Reading a nanobody interface on a bacterial monooxygenase

The target is an antibiotic biosynthesis monooxygenase family protein from Streptacidiphilus, and the binder is a nanobody. The site poses a mixed chemical problem. A target strand, V94 to T99, offers backbone hydrogen bonds and small nonpolar patches, with L17 close by. Charged residues crowd around it: R86 and R91 on a helix, R93 in a loop, and E97 on the strand itself. A binder must cover the greasy parts without stranding charges or setting like charges together.

The structures here are computed models, and every verdict on binding is likewise a calculation, not a measurement. Residues are numbered sequentially along each chain.

Target sequence: MTAVDSAADAGLVRVLLRMEVRPGTEADFEQTWLEIGRRIAEQPANLGQQLVRSTTDPHVYFVVTDWADETSFRTFELSAPHQENRAALNRFRVAGEMTVTRLVHRLEVAS

Starting nanobody: QVQLVESGGGLAKPGGSLRLSCVATGTRGIINIAGWYRQAPGKDRELVAEINSRDITNYADSVKGRFTISRDDAKNAVYLQMSDLKSEDTAVYYCNIEVVRYYNEVRRFRFYWGQGTRVTVSS

In silico complex, binder last:
């Protein structure tokens, strides 16, 4: 079984967001994030979203979102609907970091 | 250390006005989003109004046309002018700010909350 590089789509943008979530609000944060994520998935340029939780610090989460290109991501990021999304999450967040990256390689294992 | 000092709450009659102020000290970055939330007895905290660094505003439907948010970046201050107050506006009002700093193109952010100022509208 050989890993397959699937990063042939130049221009794919991966946004990496680390968040510290206010202790005691984790479940509500996860529900709110999921609800927002379903609305974001309606954007044609959104290619996927993941919310993951640190295995060592239960208050730390990461969001990985994939976009067709940086222009589409920046347009969405600045949009009025997304400002409402951020407002809905702000009550749960203590701090965070966001980095915008470009996919170079993705190795997938065919099954 | 970031501190938020809220003022301007108190008792008002229906139809009256109040002006809330929130002044941030000790910030080591740019105030991006600043806003006011409120929590009435038995309810969850809800957004009232917010304003970003480009002066774009967002208001809860229940306060549109009655409340106006503004900011003064030279003073690190955010204000909420409340007009045509109703009994439904009775709540503790909280200032919330997002402070943003950049390190080598990484956008870092942190949220700070005030202790709250009580607004009571007696009918």

The starting nanobody relies on its CDR3 loop. Binder residues R107, F109 and F111 pair through their backbones with target M98, G96 and V94. The F109 side chain covers L17, R93, A95, G96 and E97, while E98 forms a salt bridge with R86, and R108 forms one with E97. Each trial below modifies the best design so far, which at first is this starting nanobody.

1. Identify the impact of R107H and F109W, two CDR3 substitutions made together, on the binding strength of this binder.
Prediction: Binding strength decreases, so the starting design is kept. R107 sits near the like-charged R86 of the target; H107 eases that and packs on M98, keeping the backbone bond there. W109 still covers L17, A95, G96 and E97 and adds M98, but loses R93. The contacts look largely preserved, so they do not explain the drop. One possibility is that the bulkier tryptophan fits less comfortably.

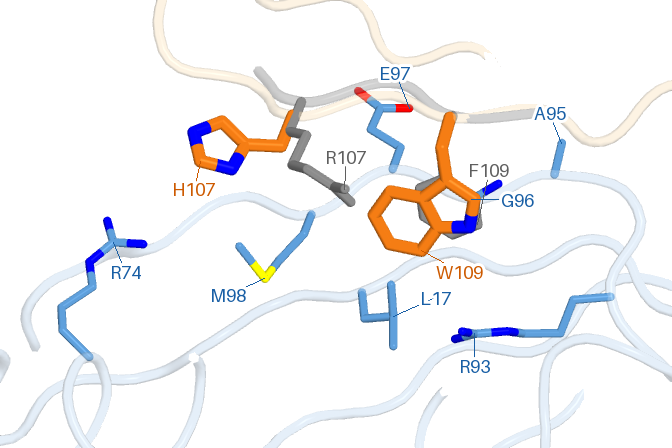
Close-up of R107H and F109W, with old side chains in gray, new ones in orange and target residues, including L17, R93, E97 and M98, in blue. The close-ups each come from a single predicted structure, whose polar contacts are dashed; a bond that most other predictions lack is treated as absent in the text.

2. How would you describe the impact of the paired CDR3 substitutions R108I and F111Y on binding?
Prediction: Negative, most likely, and the starting design stays in place. R108 packs against target E97 and pairs with its charge; I108 has only slight contact with E97 and G96. Y111 keeps the backbone bond to V94 and adds hydrogen bonds to N90 and R93. Those gains do not rescue the pair, perhaps because an uncharged aliphatic side chain offers little to an acidic residue.

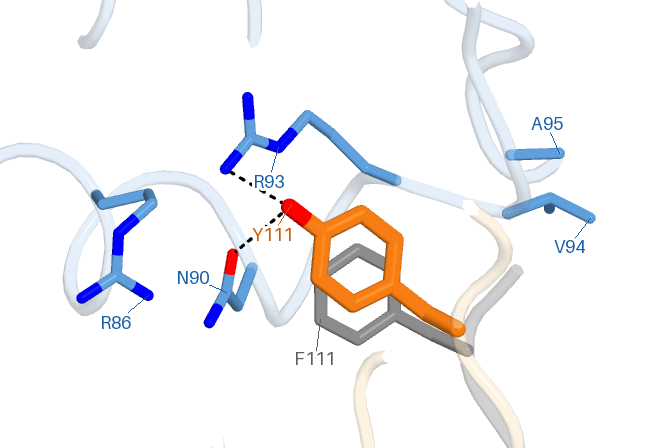
Close-up of F111Y, with target residues R86, N90, R93, V94 and A95 drawn.

3. Is the CDR3 pair E98S and R107H tolerated without loss of affinity?
Prediction: No, affinity is lost, and by a large margin; the starting design remains the best. In that design E98 makes a salt bridge with target R86, and R107 bonds through its backbone to M98. With both changed, the model gives no reliable placement of the binder, so no new contacts can be read. Serine has no charge to offer R86, which may contribute, but the two substitutions are not separated here.

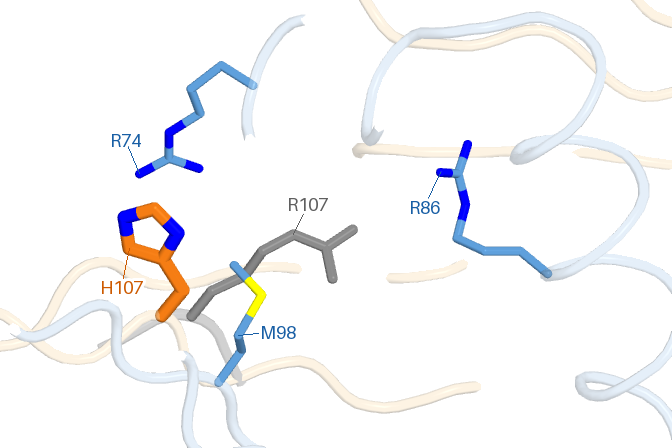
Close-up of R107H, with target residues R74, R86 and M98 drawn.

4. Identify the impact of V106T and F109Y, both in CDR3, on the binding strength of this binder.
Prediction: Binding strength decreases, and the starting design is retained. The whole binder settles differently. Y109 leaves L17 and G96, and now bonds through its backbone to M98 while packing on M98 and V100. T106 exchanges E97 for V100 and T101. Binder I33 and L47 gain contact with R86 and A87, yet R107 moves from one like charge, R86, to another, R74. The added polarity of tyrosine and threonine may suit the original nonpolar contacts poorly.

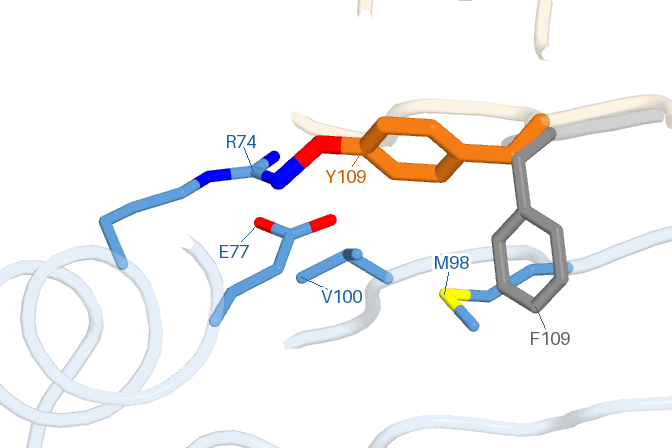
Close-up of F109Y, the old binder laid onto the new pose, with target residues R74, E77, M98 and V100 drawn.

5. How would you describe the impact of the CDR3 substitutions R107L and F109L on binding?
Prediction: Negative, most likely, and strongly so; the starting design is still the one to build on. Before the change, R107 holds M98 through its backbone and F109 spreads over L17, R93, A95, G96 and E97. Afterwards the modelled binder has no dependable position, so the fate of each contact is unknown. Leucine is greasy but lacks an aromatic ring, which may matter at 109, though the pair leaves this unproven.

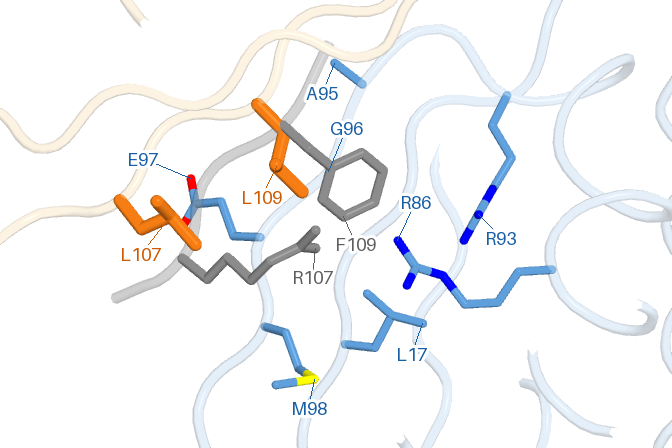
Close-up of R107L and F109L, the variant laid onto the earlier design's pose, with target residues L17, R86, R93, A95, G96, E97 and M98 drawn.

6. Is the combination of R54D, in CDR2, and F109V, in CDR3, tolerated without loss of affinity?
Prediction: No, affinity is lost, and the starting design carries on. R54 only grazes target L78, and D54 has no lasting contact. V109 gives up the broad patch around L17 and instead meets M98, through both backbone and side chain, as the binder shifts. I33 reaches R86 and Y37 reaches N90, but V106 leaves E97 and R107 loses its backbone bond to M98. Valine is probably too small to cover what phenylalanine covers.

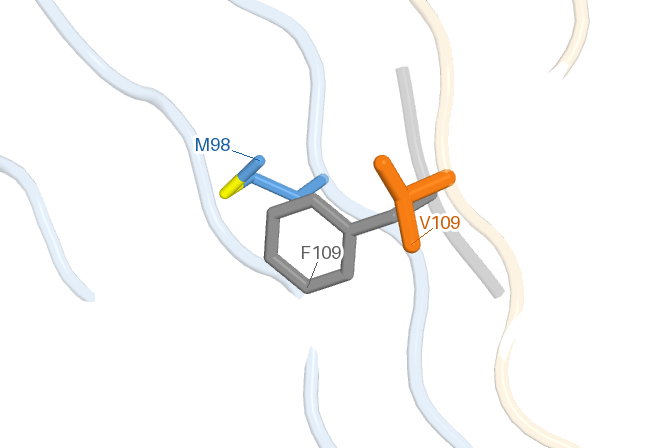
Close-up of F109V, the old binder laid onto the new pose, with target residue M98 drawn.

7. Identify the impact of N58K, a single CDR2 substitution, on the binding strength of this binder.
Prediction: Binding strength is unaffected, or very nearly, and the starting design is not replaced. N58 has no stable contact with the target, and neither does K58. A new positive charge that meets no partner would be expected to change little.

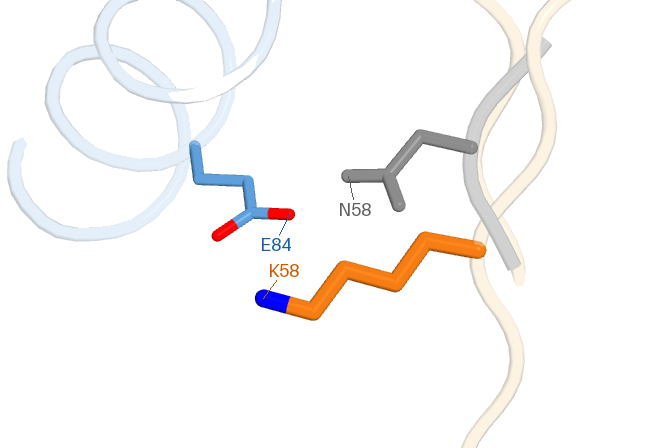
Close-up of N58K, with target residue E84 drawn.

8. How would you describe the impact of the CDR3 pair R107I and F109W on binding?
Prediction: Negative, most likely, so the starting design holds its place. I107 keeps the backbone bond to target M98 and removes the positive charge near R86, but its side chain finds no listed contact of its own. W109 holds L17, G96 and E97 and adds M98, while losing R93 and A95. The lost coverage may account for part of the drop; how much belongs to each substitution is unclear.

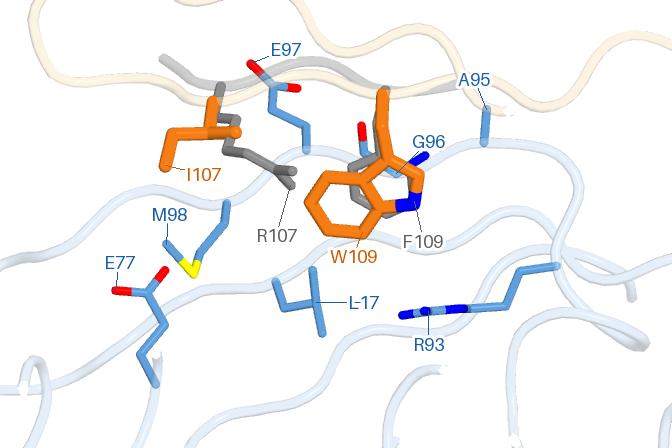
Close-up of R107I and F109W, with target residues L17, E77, R93, A95, G96, E97 and M98 drawn.

9. Is the CDR3 pair F109V and R110H tolerated without loss of affinity?
Prediction: No, affinity is lost, and the starting design goes forward unchanged. R110 begins with a salt bridge to target E20 and packing on V94 and A95; H110 packs on E97 instead. V109 again sits at M98 rather than over L17, and the binder moves. Y37 gains N90 and I33 gains R86, while V106 and R107 lose their earlier contacts. The smaller side chain at 109 is a plausible cause, but the loss of the E20 pairing could add to it.

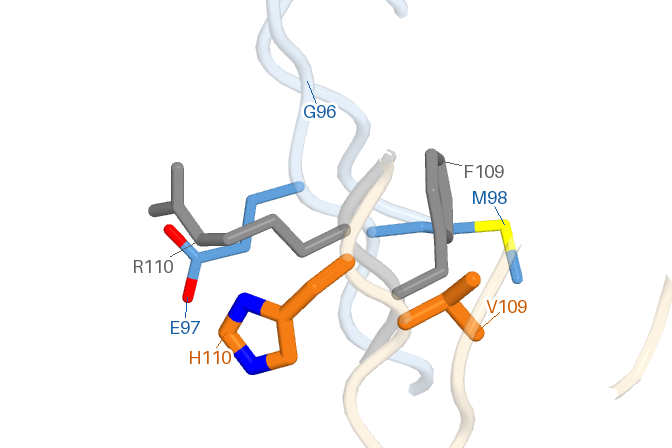
Close-up of F109V and R110H, the old binder laid onto the new pose, with target residues G96, E97 and M98 drawn.

10. Identify the impact of R54N, a lone CDR2 substitution, on the binding strength of this binder.
Prediction: Binding strength is unaffected to any clear degree, and the starting design stays. R54 makes only slight contact with target L78, and N54 makes none that lasts. A charged side chain beside a nonpolar leucine likely contributes little, so little is lost with it.

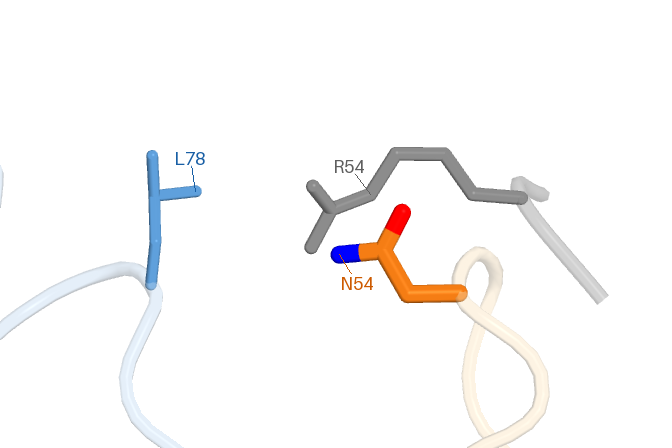
Close-up of R54N, with target residue L78 drawn.

11. How would you describe the impact of F111I, a single CDR3 substitution, on binding?
Prediction: Positive, most likely, and this variant becomes the best design so far. I111 keeps packing on target N90 and R93, keeps the backbone bond to V94, and now packs on V94 too. Elsewhere Y37 touches R91, E98 gains a hydrogen bond to N90, and R107 gains a salt bridge with E77. A nonpolar aliphatic side chain plausibly suits valine at this spot.

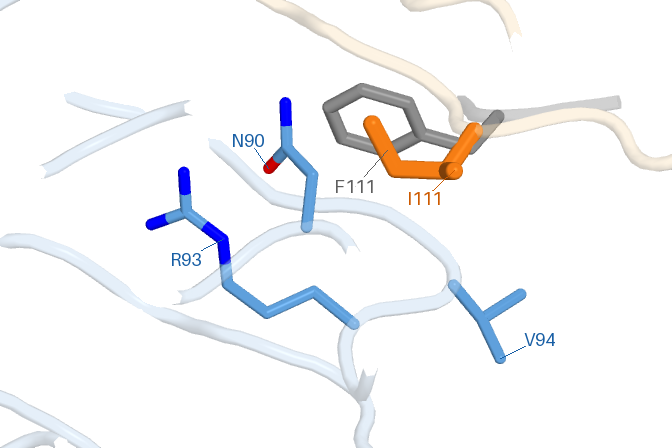
Close-up of F111I, with target residues N90, R93 and V94 drawn.

12. Is the pair N58K, in CDR2, and R107F, in CDR3, tolerated without loss of affinity?
Prediction: Yes, and affinity even improves; the design carrying both, along with I111, is the new best design so far. K58 still lacks a steady target contact, and N58K alone made no clear difference in the earlier background, so R107F is the likelier source. F107 gives up the salt bridge with E77 but also the like charge near R86. It keeps its backbone bond to M98 and its packing there, where a large nonpolar ring suits methionine. I33 also gains contact with R86.

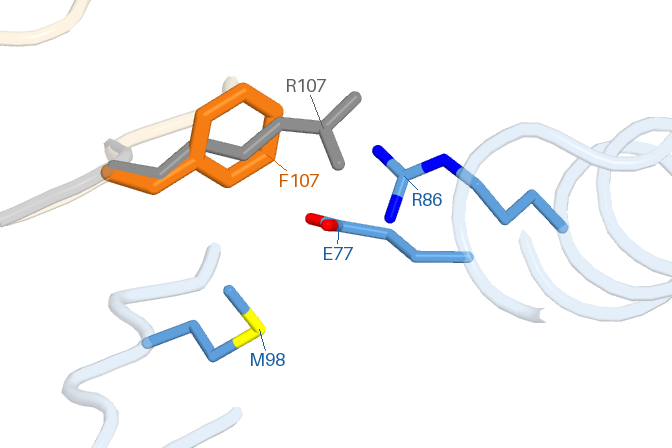
Close-up of R107F, with target residues E77, R86 and M98 drawn.

13. Identify the impact of I33T, in CDR1, and F109L, in CDR3, on the binding strength of this binder.
Prediction: Binding strength decreases sharply, and the design with F107 and I111 remains the best. There, I33 packs on target R86 and A87, and F109 covers L17, R93, A95 and G96. The variant's modelled placement cannot be trusted, so its contacts are unreadable. Both substitutions trim nonpolar surface, a reasonable suspect, but the two effects cannot be told apart.

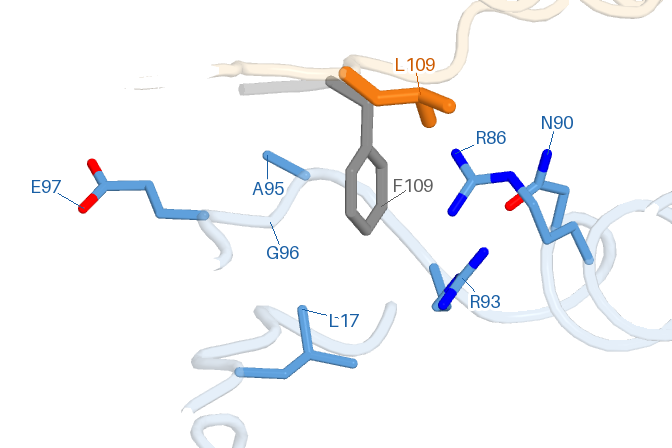
Close-up of F109L, the variant laid onto the earlier design's pose, with target residues L17, R86, N90, R93, A95, G96 and E97 drawn.

14. How would you describe the impact of N52F, in CDR2, together with R108H, in CDR3, on binding?
Prediction: Positive, most likely, and the variant is carried forward as the best design so far. N52 only brushes target Q83, whereas F52 packs on Q83, E84 and A87. H108 stays packed on E97 but no longer forms the salt bridge that R108 made. The added nonpolar contact from F52 may outweigh that loss, although the pair was not tested separately.

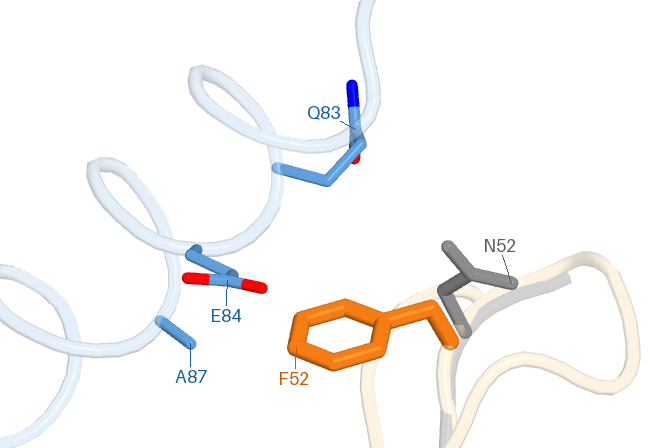
Close-up of N52F, with target residues Q83, E84 and A87 drawn.

15. Is the pair F52S, in CDR2, and F109D, in CDR3, tolerated without loss of affinity?
Prediction: No, affinity is lost, and the design with F52 and F109 is kept. S52 falls back to a faint touch on target Q83. D109 forms salt bridges with R86 and R93 and bonds to the G96 backbone, but gives up L17 and A95. I56 gains A80, and E98 gains a salt bridge with R93. The new charge pairs apparently do not repay the nonpolar cover lost at both positions.

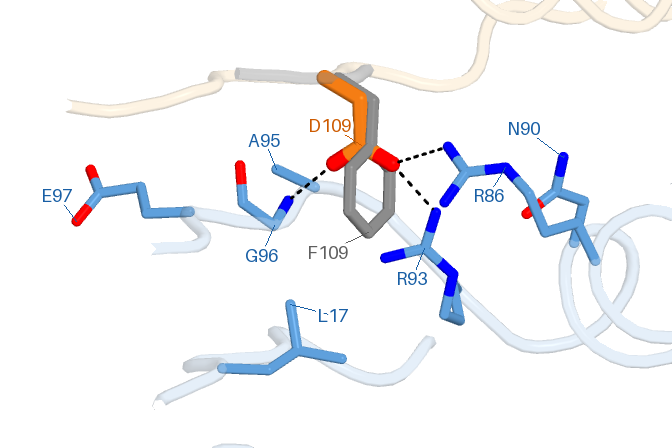
Close-up of F109D, with target residues L17, R86, N90, R93, A95, G96 and E97 drawn.

16. Identify the impact of Y103S and V106I, both in CDR3, on the binding strength of this binder.
Prediction: Binding strength is unaffected, as far as the model can tell, and the best design does not change. Position 103 has no stable target contact with either residue. I106 packs on target E97 just as V106 does. Exchanging one aliphatic side chain for another keeps the chemistry similar, which fits the result.

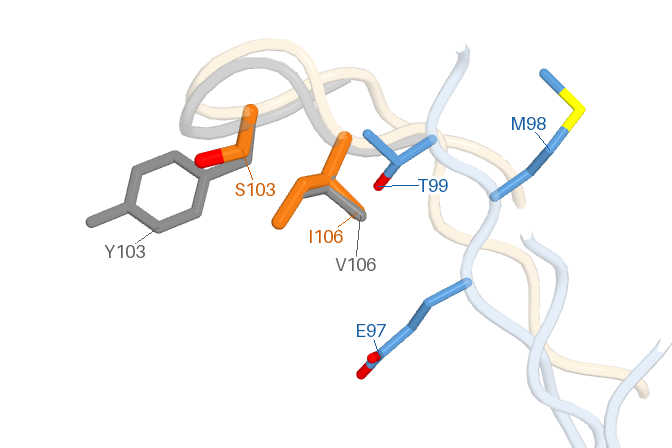
Close-up of Y103S and V106I, with target residues E97, M98 and T99 drawn.

The overall best is therefore the design from trial 14, which combines N52F, N58K, R107F, R108H and F111I. It is predicted to bind far better than the starting nanobody.

Final nanobody: QVQLVESGGGLAKPGGSLRLSCVATGTRGIINIAGWYRQAPGKDRELVAEIFSRDITKYADSVKGRFTISRDDAKNAVYLQMSDLKSEDTAVYYCNIEVVRYYNEVFHFRIYWGQGTRVTVSS

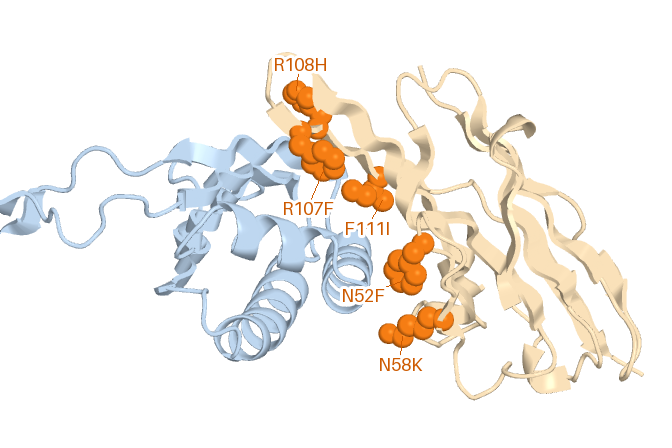
The whole final complex, with the target in pale blue, the binder in pale orange and the side chains that differ from the start as orange spheres.

What does this target want from a binder? The predictions favor a CDR3 that runs along the V94 to M98 strand, with binder positions 107, 109 and 111 holding it through their backbones. Position 109 appears to want phenylalanine over L17, A95 and G96: tryptophan, tyrosine, leucine, valine and aspartate all came with losses, though always beside a second substitution. Position 111 favors isoleucine against V94, the clearest single result. Position 107 favors phenylalanine on M98; histidine, isoleucine and leucine appeared only in losing pairs, so their own effects remain uncertain.

Around this core, a large nonpolar side chain at 52 is favored against Q83, E84 and A87, and I33 is worth keeping over R86 and A87. Position 106 accepts valine or isoleucine beside E97. Position 108 seems to need real contact with E97, which histidine keeps and isoleucine mostly loses. An acid at 98 is the prudent choice facing R86. Positions 54 and 58 matter little by themselves. What to avoid, on these predictions, is shrinking or charging position 109, or giving up nonpolar cover for new polar contacts.